The target was a BRCT domain-containing protein from a bacterium of the candidate phyla.

Target sequence: MKNNNRHSPHNTTHNFKLIHILKSIKLENWQEIPDVGPIVAKSIYEYFQDRENLKFIEKLLKVGVEIEFQIPEPKSQILKGQTFVFTGGLETLTRDEAKNKVRELGGEVSESVSKKTDYVVVGSEPGEKYVRAKELGVKIINEKEFLELLK

The design began as a helical minibinder of 67 residues.

Starting sequence: PSYFERKAERLEPRYRQMSPEERAQQYRDSLRRIAEGLIAGDEEGRLEARDALAEFMFSLRELRESQ

A model of the two together, with the target as the first chain:
Amino acid sequence: MKNNNRHSPHNTTHNFKLIHILKSIKLENWQEIPDVGPIVAKSIYEYFQDRENLKFIEKLLKVGVEIEFQIPEPKSQILKGQTFVFTGGLETLTRDEAKNKVRELGGEVSESVSKKTDYVVVGSEPGEKYVRAKELGVKIINEKEFLELLK
Amino acid sequence: PSYFERKAERLEPRYRQMSPEERAQQYRDSLRRIAEGLIAGDEEGRLEARDALAEFMFSLRELRESQ
Repeated sequence: MKNNNRHSPHNTTHNFKLIHILKSIKLENWQEIPDVGPIVAKSIYEYFQDRENLKFIEKLLKVGVEIEFQIPEPKSQILKGQTFVFTGGLETLTRDEAKNKVRELGGEVSESVSKKTDYVVVGSEPGEKYVRAKELGVKIINEKEFLELLK
Repeated sequence: PSYFERKAERLEPRYRQMSPEERAQQYRDSLRRIAEGLIAGDEEGRLEARDALAEFMFSLRELRESQ
């Protein structure tokens, strides 16, 4: 009967480096993140400049050494290791909603098609990504087939 | 609704079923993923940072509300 209540303590040094990195990220670097505008970027930047917020983060990082993890693996990882590209308009989902479903199940989303791409999901009026998928021999599926993969 | 607002809607049901320890782990993981994504410095890294940032902002809101 070995303890499952113990997490490796070697991550403590890594946590100090993490806090330093977060504090050093500049306002303009936050804005490089897609969908992050000036208001969100300023809020996040100021969060990591605040001494009390950094102390809170440090406390949470230390507590993680003593916390047991229970993460459901089978369903939440059914797309692990698979990369998706979306092109064209989907009928029942926005493209962002579809991308989020892939990420939720452990998959990755790319904006360009390569030989490493596992699926290209094609909607209405697809663009150049559809042509490239055909040229590279990447598997092409429609929205219905994509939704079946999520089940 | 913004990307972050839609992400929060998807995160909320699962978060409510998480233990306090699992929530703290999500918070820690999101911070690590943000830093790693921005250090990578490429487009895929920035997209990963975006996803991690959404999780961080949601987790931070929930933690502050619970005090």

The binding site was a largely hydrophobic, helical surface that included the target's Leu22, Trp30, Tyr47, Phe48, Ile57 and Leu60, bordered by a loop running from Ile33 to Val36. The binder's second and third helices covered most of it, while the first touched the loop. Each candidate was made from the best design so far, called the parent, and compared with it. All structures and outcomes described here came from computer models, and none was checked by experiment.

## Candidate 1: Phe56

With glutamine in place of the binder's Phe56, predicted binding was far weaker. The phenylalanine, on the third helix, had packed against the target's Tyr47 and Phe48, whereas glutamine made no lasting contact. The binder shifted, and its Met57 lost the target's Val40. A polar amide was probably a poor substitute for a ring on this aromatic patch.

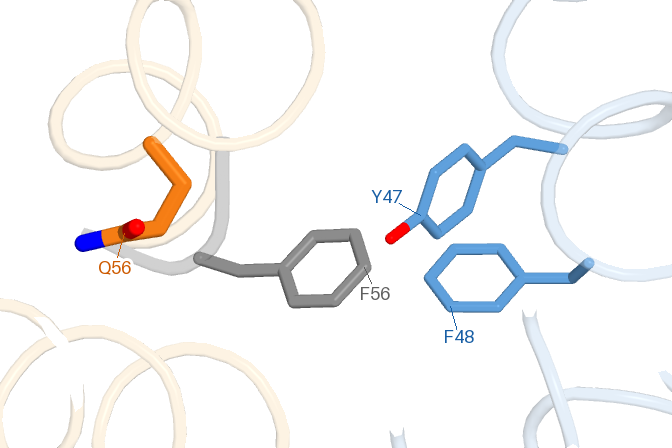
Glutamine in place of binder Phe56 near target Tyr47 and Phe48, with the old side chain gray, the new one orange and target residues blue. In every panel, a dashed line is a polar contact in that particular model; the discussion ignores those that don't recur across predictions.

## Candidate 2: Gln17

Arginine in place of Gln17, on the binder's first helix, left predicted binding about the same. Although the binder moved, neither side chain held a contact with the target, so the added charge apparently had no partner.

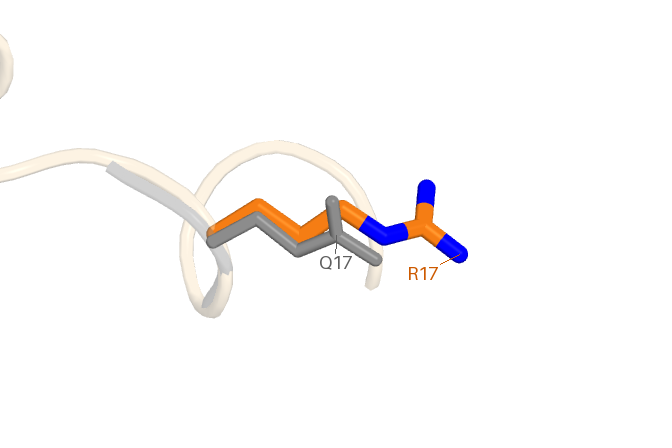
Arginine in place of binder Gln17, with no target residue close enough to show.

## Candidate 3: Tyr3

Phenylalanine in place of the binder's Tyr3 made little difference to predicted binding. Both rings lay against Asp35 in the target's loop, which suggested that this first-helix contact did not need the hydroxyl group.

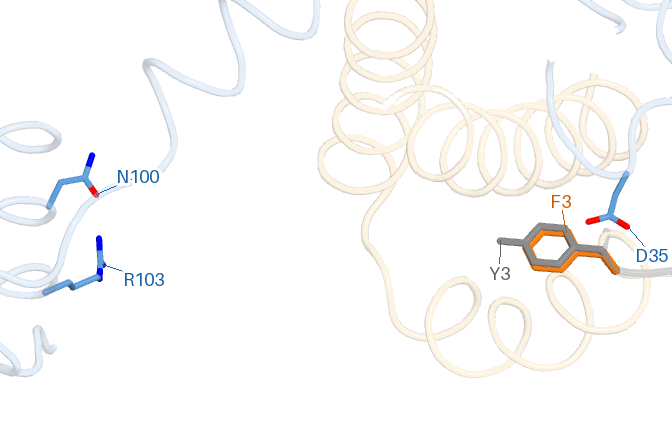
Phenylalanine in place of binder Tyr3, with target Asp35, Asn100 and Arg103.

## Candidate 4: Glu21

The candidate with phenylalanine in place of Glu21, on the second helix, was expected to bind about as well as the parent. Glutamate had only grazed the target's Ile67, while the ring packed against it. The binder shifted and its Arg46 reached the target's Pro34, but the added contacts brought no evident benefit.

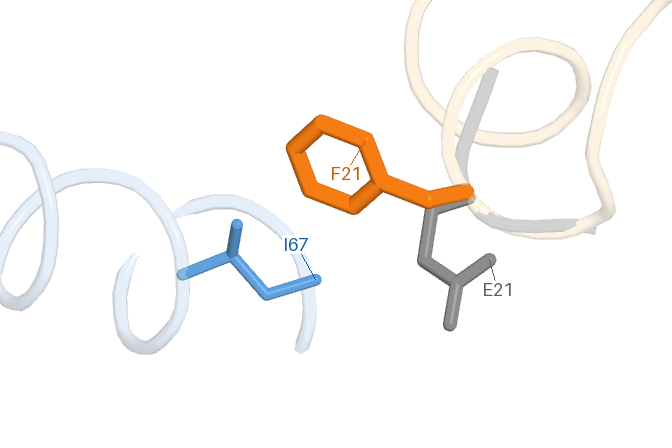
Phenylalanine in place of binder Glu21, beside target Ile67.

## Candidate 5: Ala35

Leucine in place of the binder's Ala35 was predicted to weaken binding. From the second helix, alanine had lightly touched the target's Leu18, Ile21 and Leu22. Leucine packed against them, and binder Arg46 gained target Pro34, but the binder was displaced. Its Tyr27 lost a hydrogen bond to the target's Tyr47, while its Arg28 and Leu31 lost the target's Leu60 and Ile57, respectively. Leucine suited the hydrophobic surroundings but may have been too large for the space.

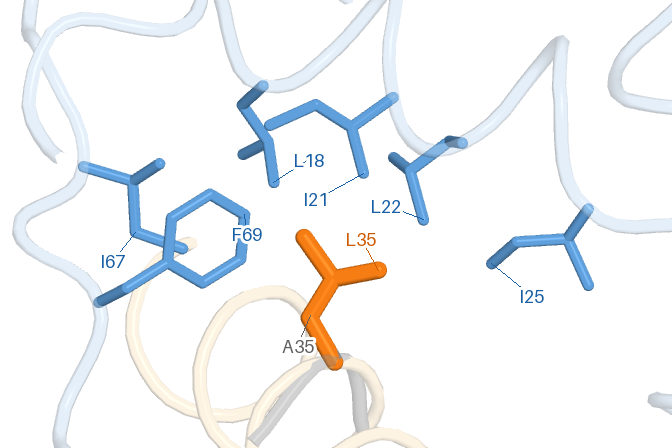
Leucine in place of binder Ala35, among target Leu18, Ile21, Leu22 and Ile25.

## Candidate 6: Ala35

With valine in place of Ala35, predicted binding was essentially unchanged. This shorter side chain reached the same target residues as leucine without displacing the binder. Binder Arg46 again gained target Pro34, but binder Leu38 and Ile39 lost target Trp30 and Ile21, respectively. Valine seemed to fit, although it traded one set of contacts for another.

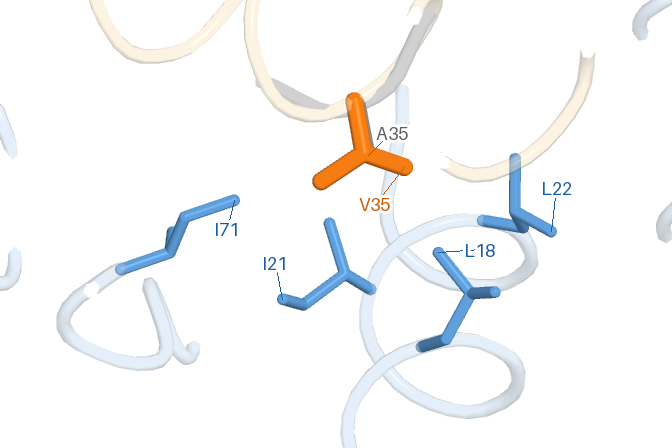
Valine in place of binder Ala35, among target Leu18, Ile21 and Leu22.

## Candidate 7: Glu21 and Gln25

Tyrosine in place of Glu21, together with alanine in place of Gln25, had no clear effect on predicted binding. The tyrosine packed against the target's Ile67 and Glu68, while position 25, also on the second helix, stayed out of contact. As the binder shifted, its Tyr27 lost the hydrogen bond to target Tyr47, and its Arg28 left target Leu60 and Gly64. Gains and losses may have cancelled.

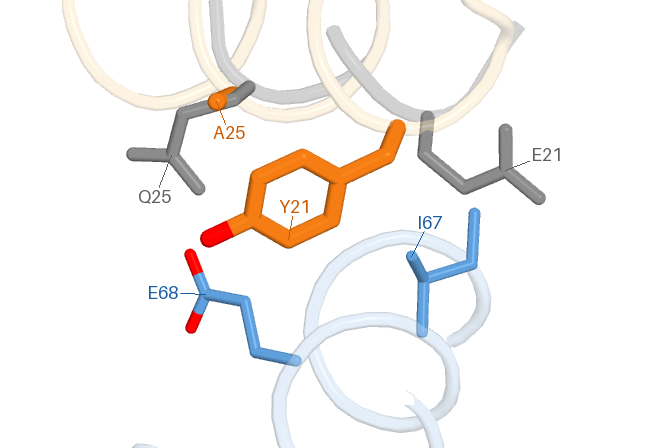
Tyrosine in place of binder Glu21 and alanine in place of Gln25, with target Ile67 and Glu68.

## Candidate 8: Gln25

On its own, alanine in place of Gln25 also left predicted binding level with the parent's. Neither residue engaged the target. The binder moved and its Arg28 lost the target's Gly64, apparently without cost.

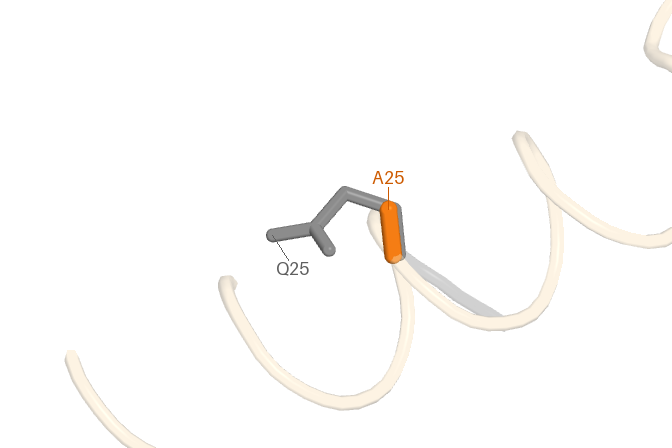
Alanine in place of binder Gln25, with no target residue within view.

## Candidate 9: Glu44

Serine in place of Glu44, on the third helix, was predicted to leave binding much as it was. Glutamate had made no persistent contact. Serine formed hydrogen bonds with the target's Lys99 and Glu111, packed against Val109 and Glu111, and made a backbone-to-backbone hydrogen bond with Val109. Binder Arg46 also gained target Pro34. The contacts did not explain why these additions, mostly outside the main site, brought no advantage.

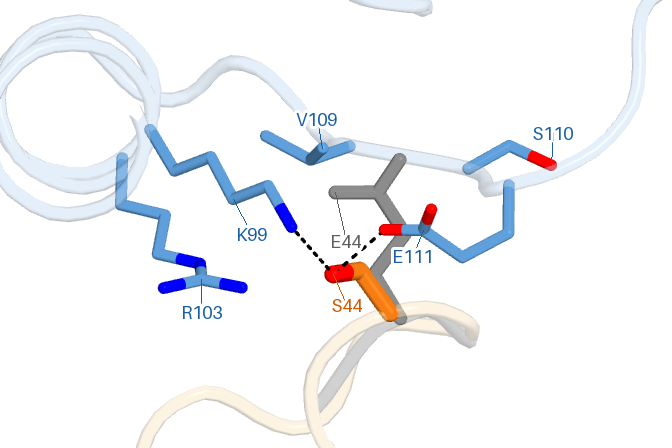
Serine in place of binder Glu44, near target Lys99, Val109 and Glu111.

## Candidate 10: Gln25

Lysine in place of the binder's Gln25 gave a candidate expected to be neither a stronger nor a weaker binder. The binder shifted, but lysine, like glutamine, found no steady partner on the target.

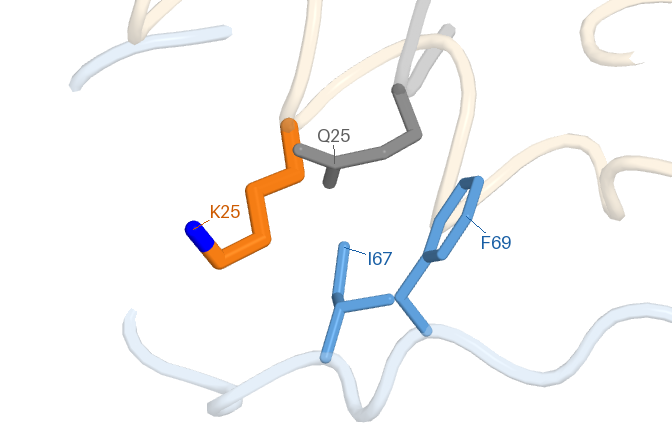
Lysine in place of binder Gln25, with target Ile67 and Phe69.

## Candidate 11: Leu31 and Ala35

With phenylalanine in place of Leu31 and isoleucine in place of Ala35, predicted binding was much weaker. No reliable model of the complex emerged, so the new contacts were unknown. In the parent, Leu31 had nestled against the target's Leu22, Phe48 and Ile57, with Ala35 one helical turn away. Enlarging both may have overcrowded this part of the interface, although neither mutation was examined alone.

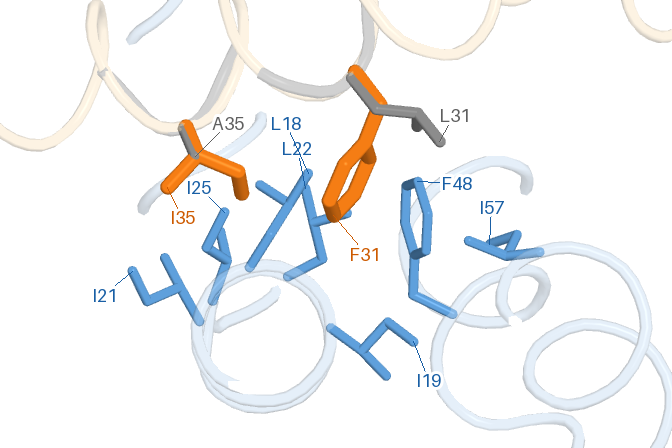
Phenylalanine in place of binder Leu31 and isoleucine in place of Ala35, overlaid on the parent complex near target Leu18, Leu22, Phe48 and Ile57.

## Candidate 12: Glu43

Histidine in place of Glu43, on the binder's third helix, did not appreciably alter predicted binding. Neither residue made a stable contact with the target, and the negative charge appeared dispensable.

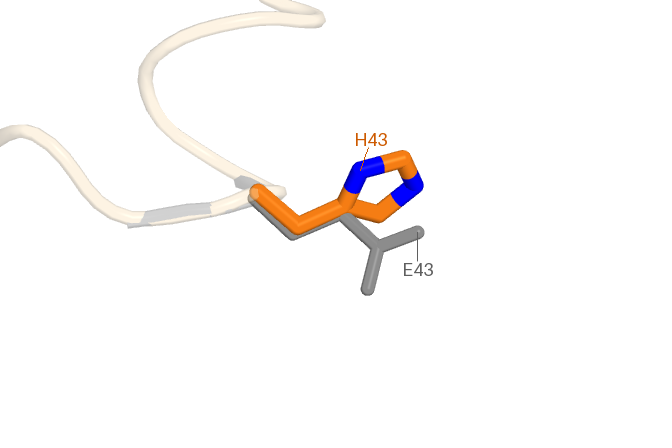
Histidine in place of binder Glu43, with no target residue near enough to draw.

## Candidate 13: Gln25 and Arg50

The candidate with valine in place of Gln25 and tyrosine in place of Arg50 was expected to be a far weaker binder. Its position on the target could not be modelled with confidence. Arg50, on the third helix, had lain along the target's Ile33, Pro34 and Asp35 and formed a salt bridge with Asp35, which neutral tyrosine could not reproduce. Since position 25 had tolerated other residues, losing the arginine was the likelier cause, but the pair did not establish this.

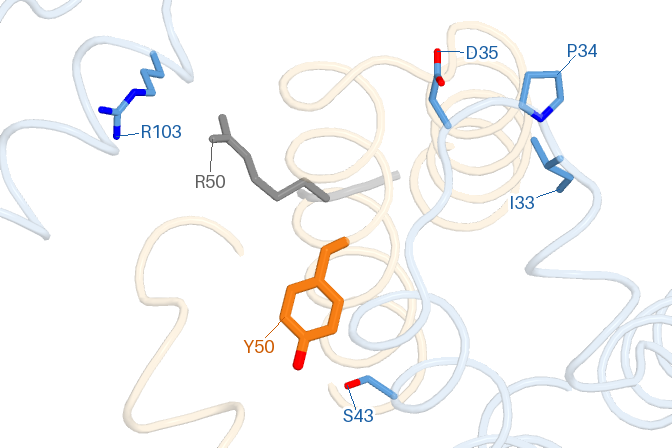
Tyrosine in place of binder Arg50, beside target Ile33, Pro34 and Asp35.

## Candidate 14: Gln25

Predicted binding stayed about the same with tyrosine in place of Gln25. The larger residue just brushed the target's Glu68. The binder shifted, its Arg28 losing target Leu60 and its Leu31 losing target Ile57. Both losses had also accompanied leucine at position 35, so they were unlikely to explain that earlier result by themselves.

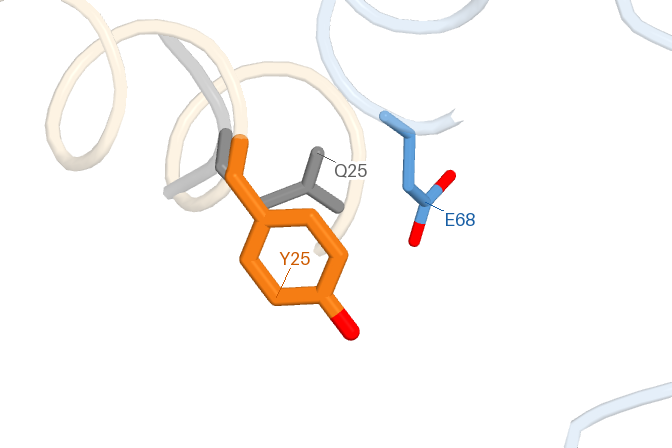
Tyrosine in place of binder Gln25, near target Glu68.

## Candidate 15: Glu21 and Tyr27

Alanine in place of Glu21, combined with phenylalanine in place of Tyr27, was predicted to strengthen binding. Alanine packed against the target's Ile67, which glutamate had scarcely reached. Phenylalanine gave up the hydrogen bond to target Tyr47, kept Leu60 and added Ile57. In the shifted complex, binder Arg46 gained target Pro34, binder Arg28 lost target Leu60 and Gly64, and binder Leu31 lost target Ile57.

Both mutations removed polar groups beside hydrophobic target residues, which may have let the second helix settle more favorably. Their contributions could not be separated, and both were carried forward in the new parent.

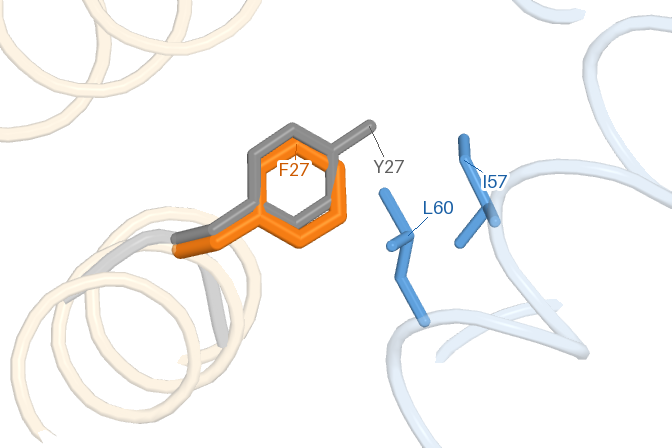
Phenylalanine in place of binder Tyr27, against target Ile57 and Leu60.

## Candidate 16: Ala24

With tyrosine in place of Ala24, predicted binding was stronger than that of the new parent. Alanine, on the second helix, had made only glancing contact with the target's Ile67. Tyrosine spread across the target's Leu60, Val63, Gly64 and Ile67, probably helped by the room that glycine leaves for a ring.

The binder shifted, and its terminal Gln67 reached the target's Phe56, while binder Phe56 and Met57 lost target Tyr47 and Ile44, respectively. The newly covered hydrophobic surface seemed to outweigh these losses, and this candidate became the parent.

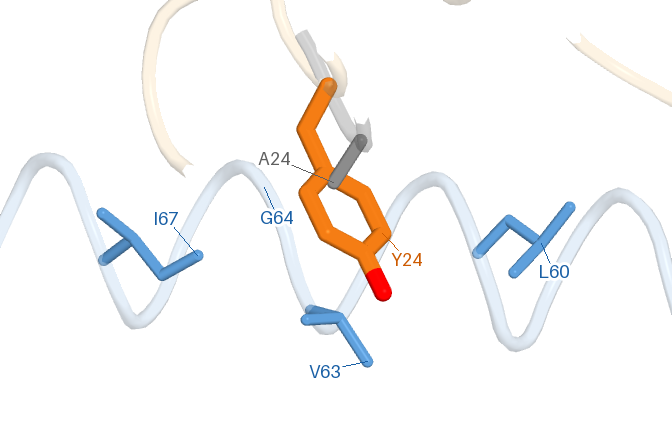
Tyrosine in place of binder Ala24, over target Leu60, Val63, Gly64 and Ile67.

## Candidate 17: Gln17 and Leu63

Arginine in place of Gln17 and tyrosine in place of Leu63 together left predicted binding similar to the parent's. Position 17 remained out of contact, while position 63, late in the third helix, exchanged target Leu60 for target Phe56. The binder moved and its own Phe56 regained target Tyr47. However, binder Tyr24 lost target Val63, binder Phe27 lost target Ile57, and binder Arg64 lost a hydrogen bond to target Tyr47. The packing appeared rearranged without being improved.

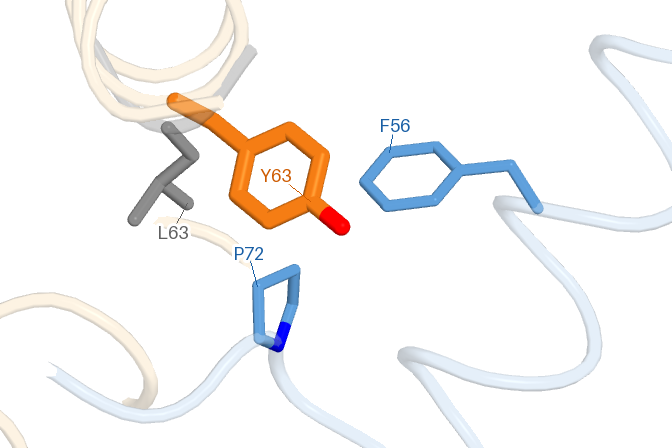
Tyrosine in place of binder Leu63, near target Phe56 and Pro72.

## Candidate 18: Arg32 and Phe56

The candidate with glutamate in place of Arg32 and tyrosine in place of the binder's Phe56 was expected to match the parent in binding. Arginine, on the second helix, had only skimmed the target's Leu18; glutamate packed against it and formed a hydrogen bond with His14. Tyrosine kept target Phe48 and added Ile57. Binder Arg28 gained a hydrogen bond to target Asn15, while binder Leu31 lost target Phe48. Neither mutation was retained.

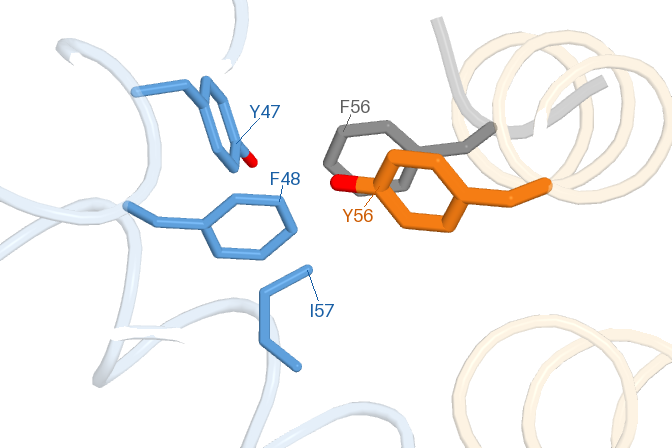
Tyrosine in place of binder Phe56, with target Tyr47, Phe48 and Ile57.

## Candidate 19: Phe56

Tyrosine in place of the binder's Phe56, as the only mutation, was predicted to weaken binding. The ring still touched target Phe48 and now packed against and hydrogen-bonded to Tyr47, while binder Arg64 lost its own bond to Tyr47. The hydroxyl may have been costly to accommodate in this hydrophobic patch. Comparison with the preceding candidate suggested that glutamate at position 32 had offset that cost, although it was never tried alone.

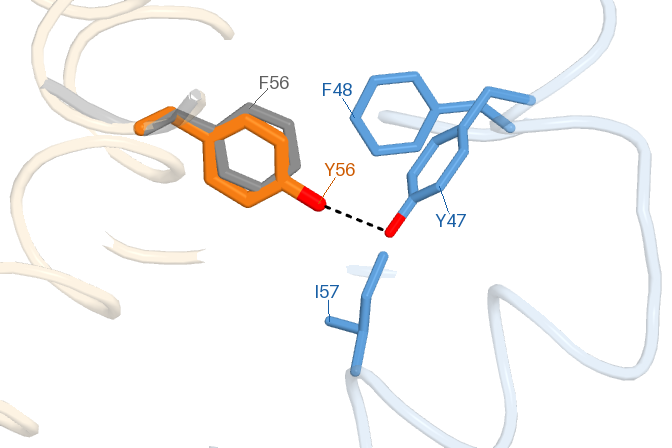
Tyrosine in place of binder Phe56 as a single mutation, with target Tyr47, Phe48 and Ile57.

## The design and its target

Candidate 16 was the best design overall. It carried alanine in place of Glu21, tyrosine in place of Ala24 and phenylalanine in place of Tyr27. Its interface was modelled with confidence, and it was expected to be a stronger binder than the starting design.

Final sequence: PSYFERKAERLEPRYRQMSPAERYQQFRDSLRRIAEGLIAGDEEGRLEARDALAEFMFSLRELRESQ

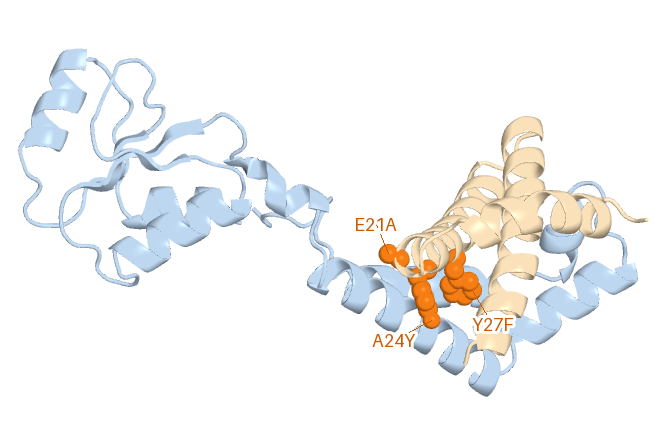
The final complex, with the target pale blue, the binder pale orange and the side chains that differ from the start shown as orange spheres.

The predictions favored hydrophobic coverage of the target surface from Ile57 to Ile67. Tyrosine at binder position 24 had the clearest individual support, while alanine at 21 and phenylalanine at 27 were supported as a pair. Against the target's Phe48, the models preferred phenylalanine at binder position 56 to glutamine or to tyrosine alone.

They also favored keeping leucine at binder position 31 and a small residue, alanine or valine, at 35, facing the target's Leu18 and Leu22. Along the target's loop, they supported retaining binder Arg50 and its salt bridge to Asp35, with either tyrosine or phenylalanine at position 3. The evidence for Leu31 and Arg50 came only from paired mutations. Binder Phe4, Ile34, Leu38 and Leu53 supplied further hydrophobic packing but were never varied.

Mutations at binder positions 17, 25, 43 and 44 offered no predicted gain, even when they added hydrogen bonds. The changes that the predictions argued against were extra bulk around positions 31 and 35, polar groups at 56 and, probably, loss of the positive charge at 50.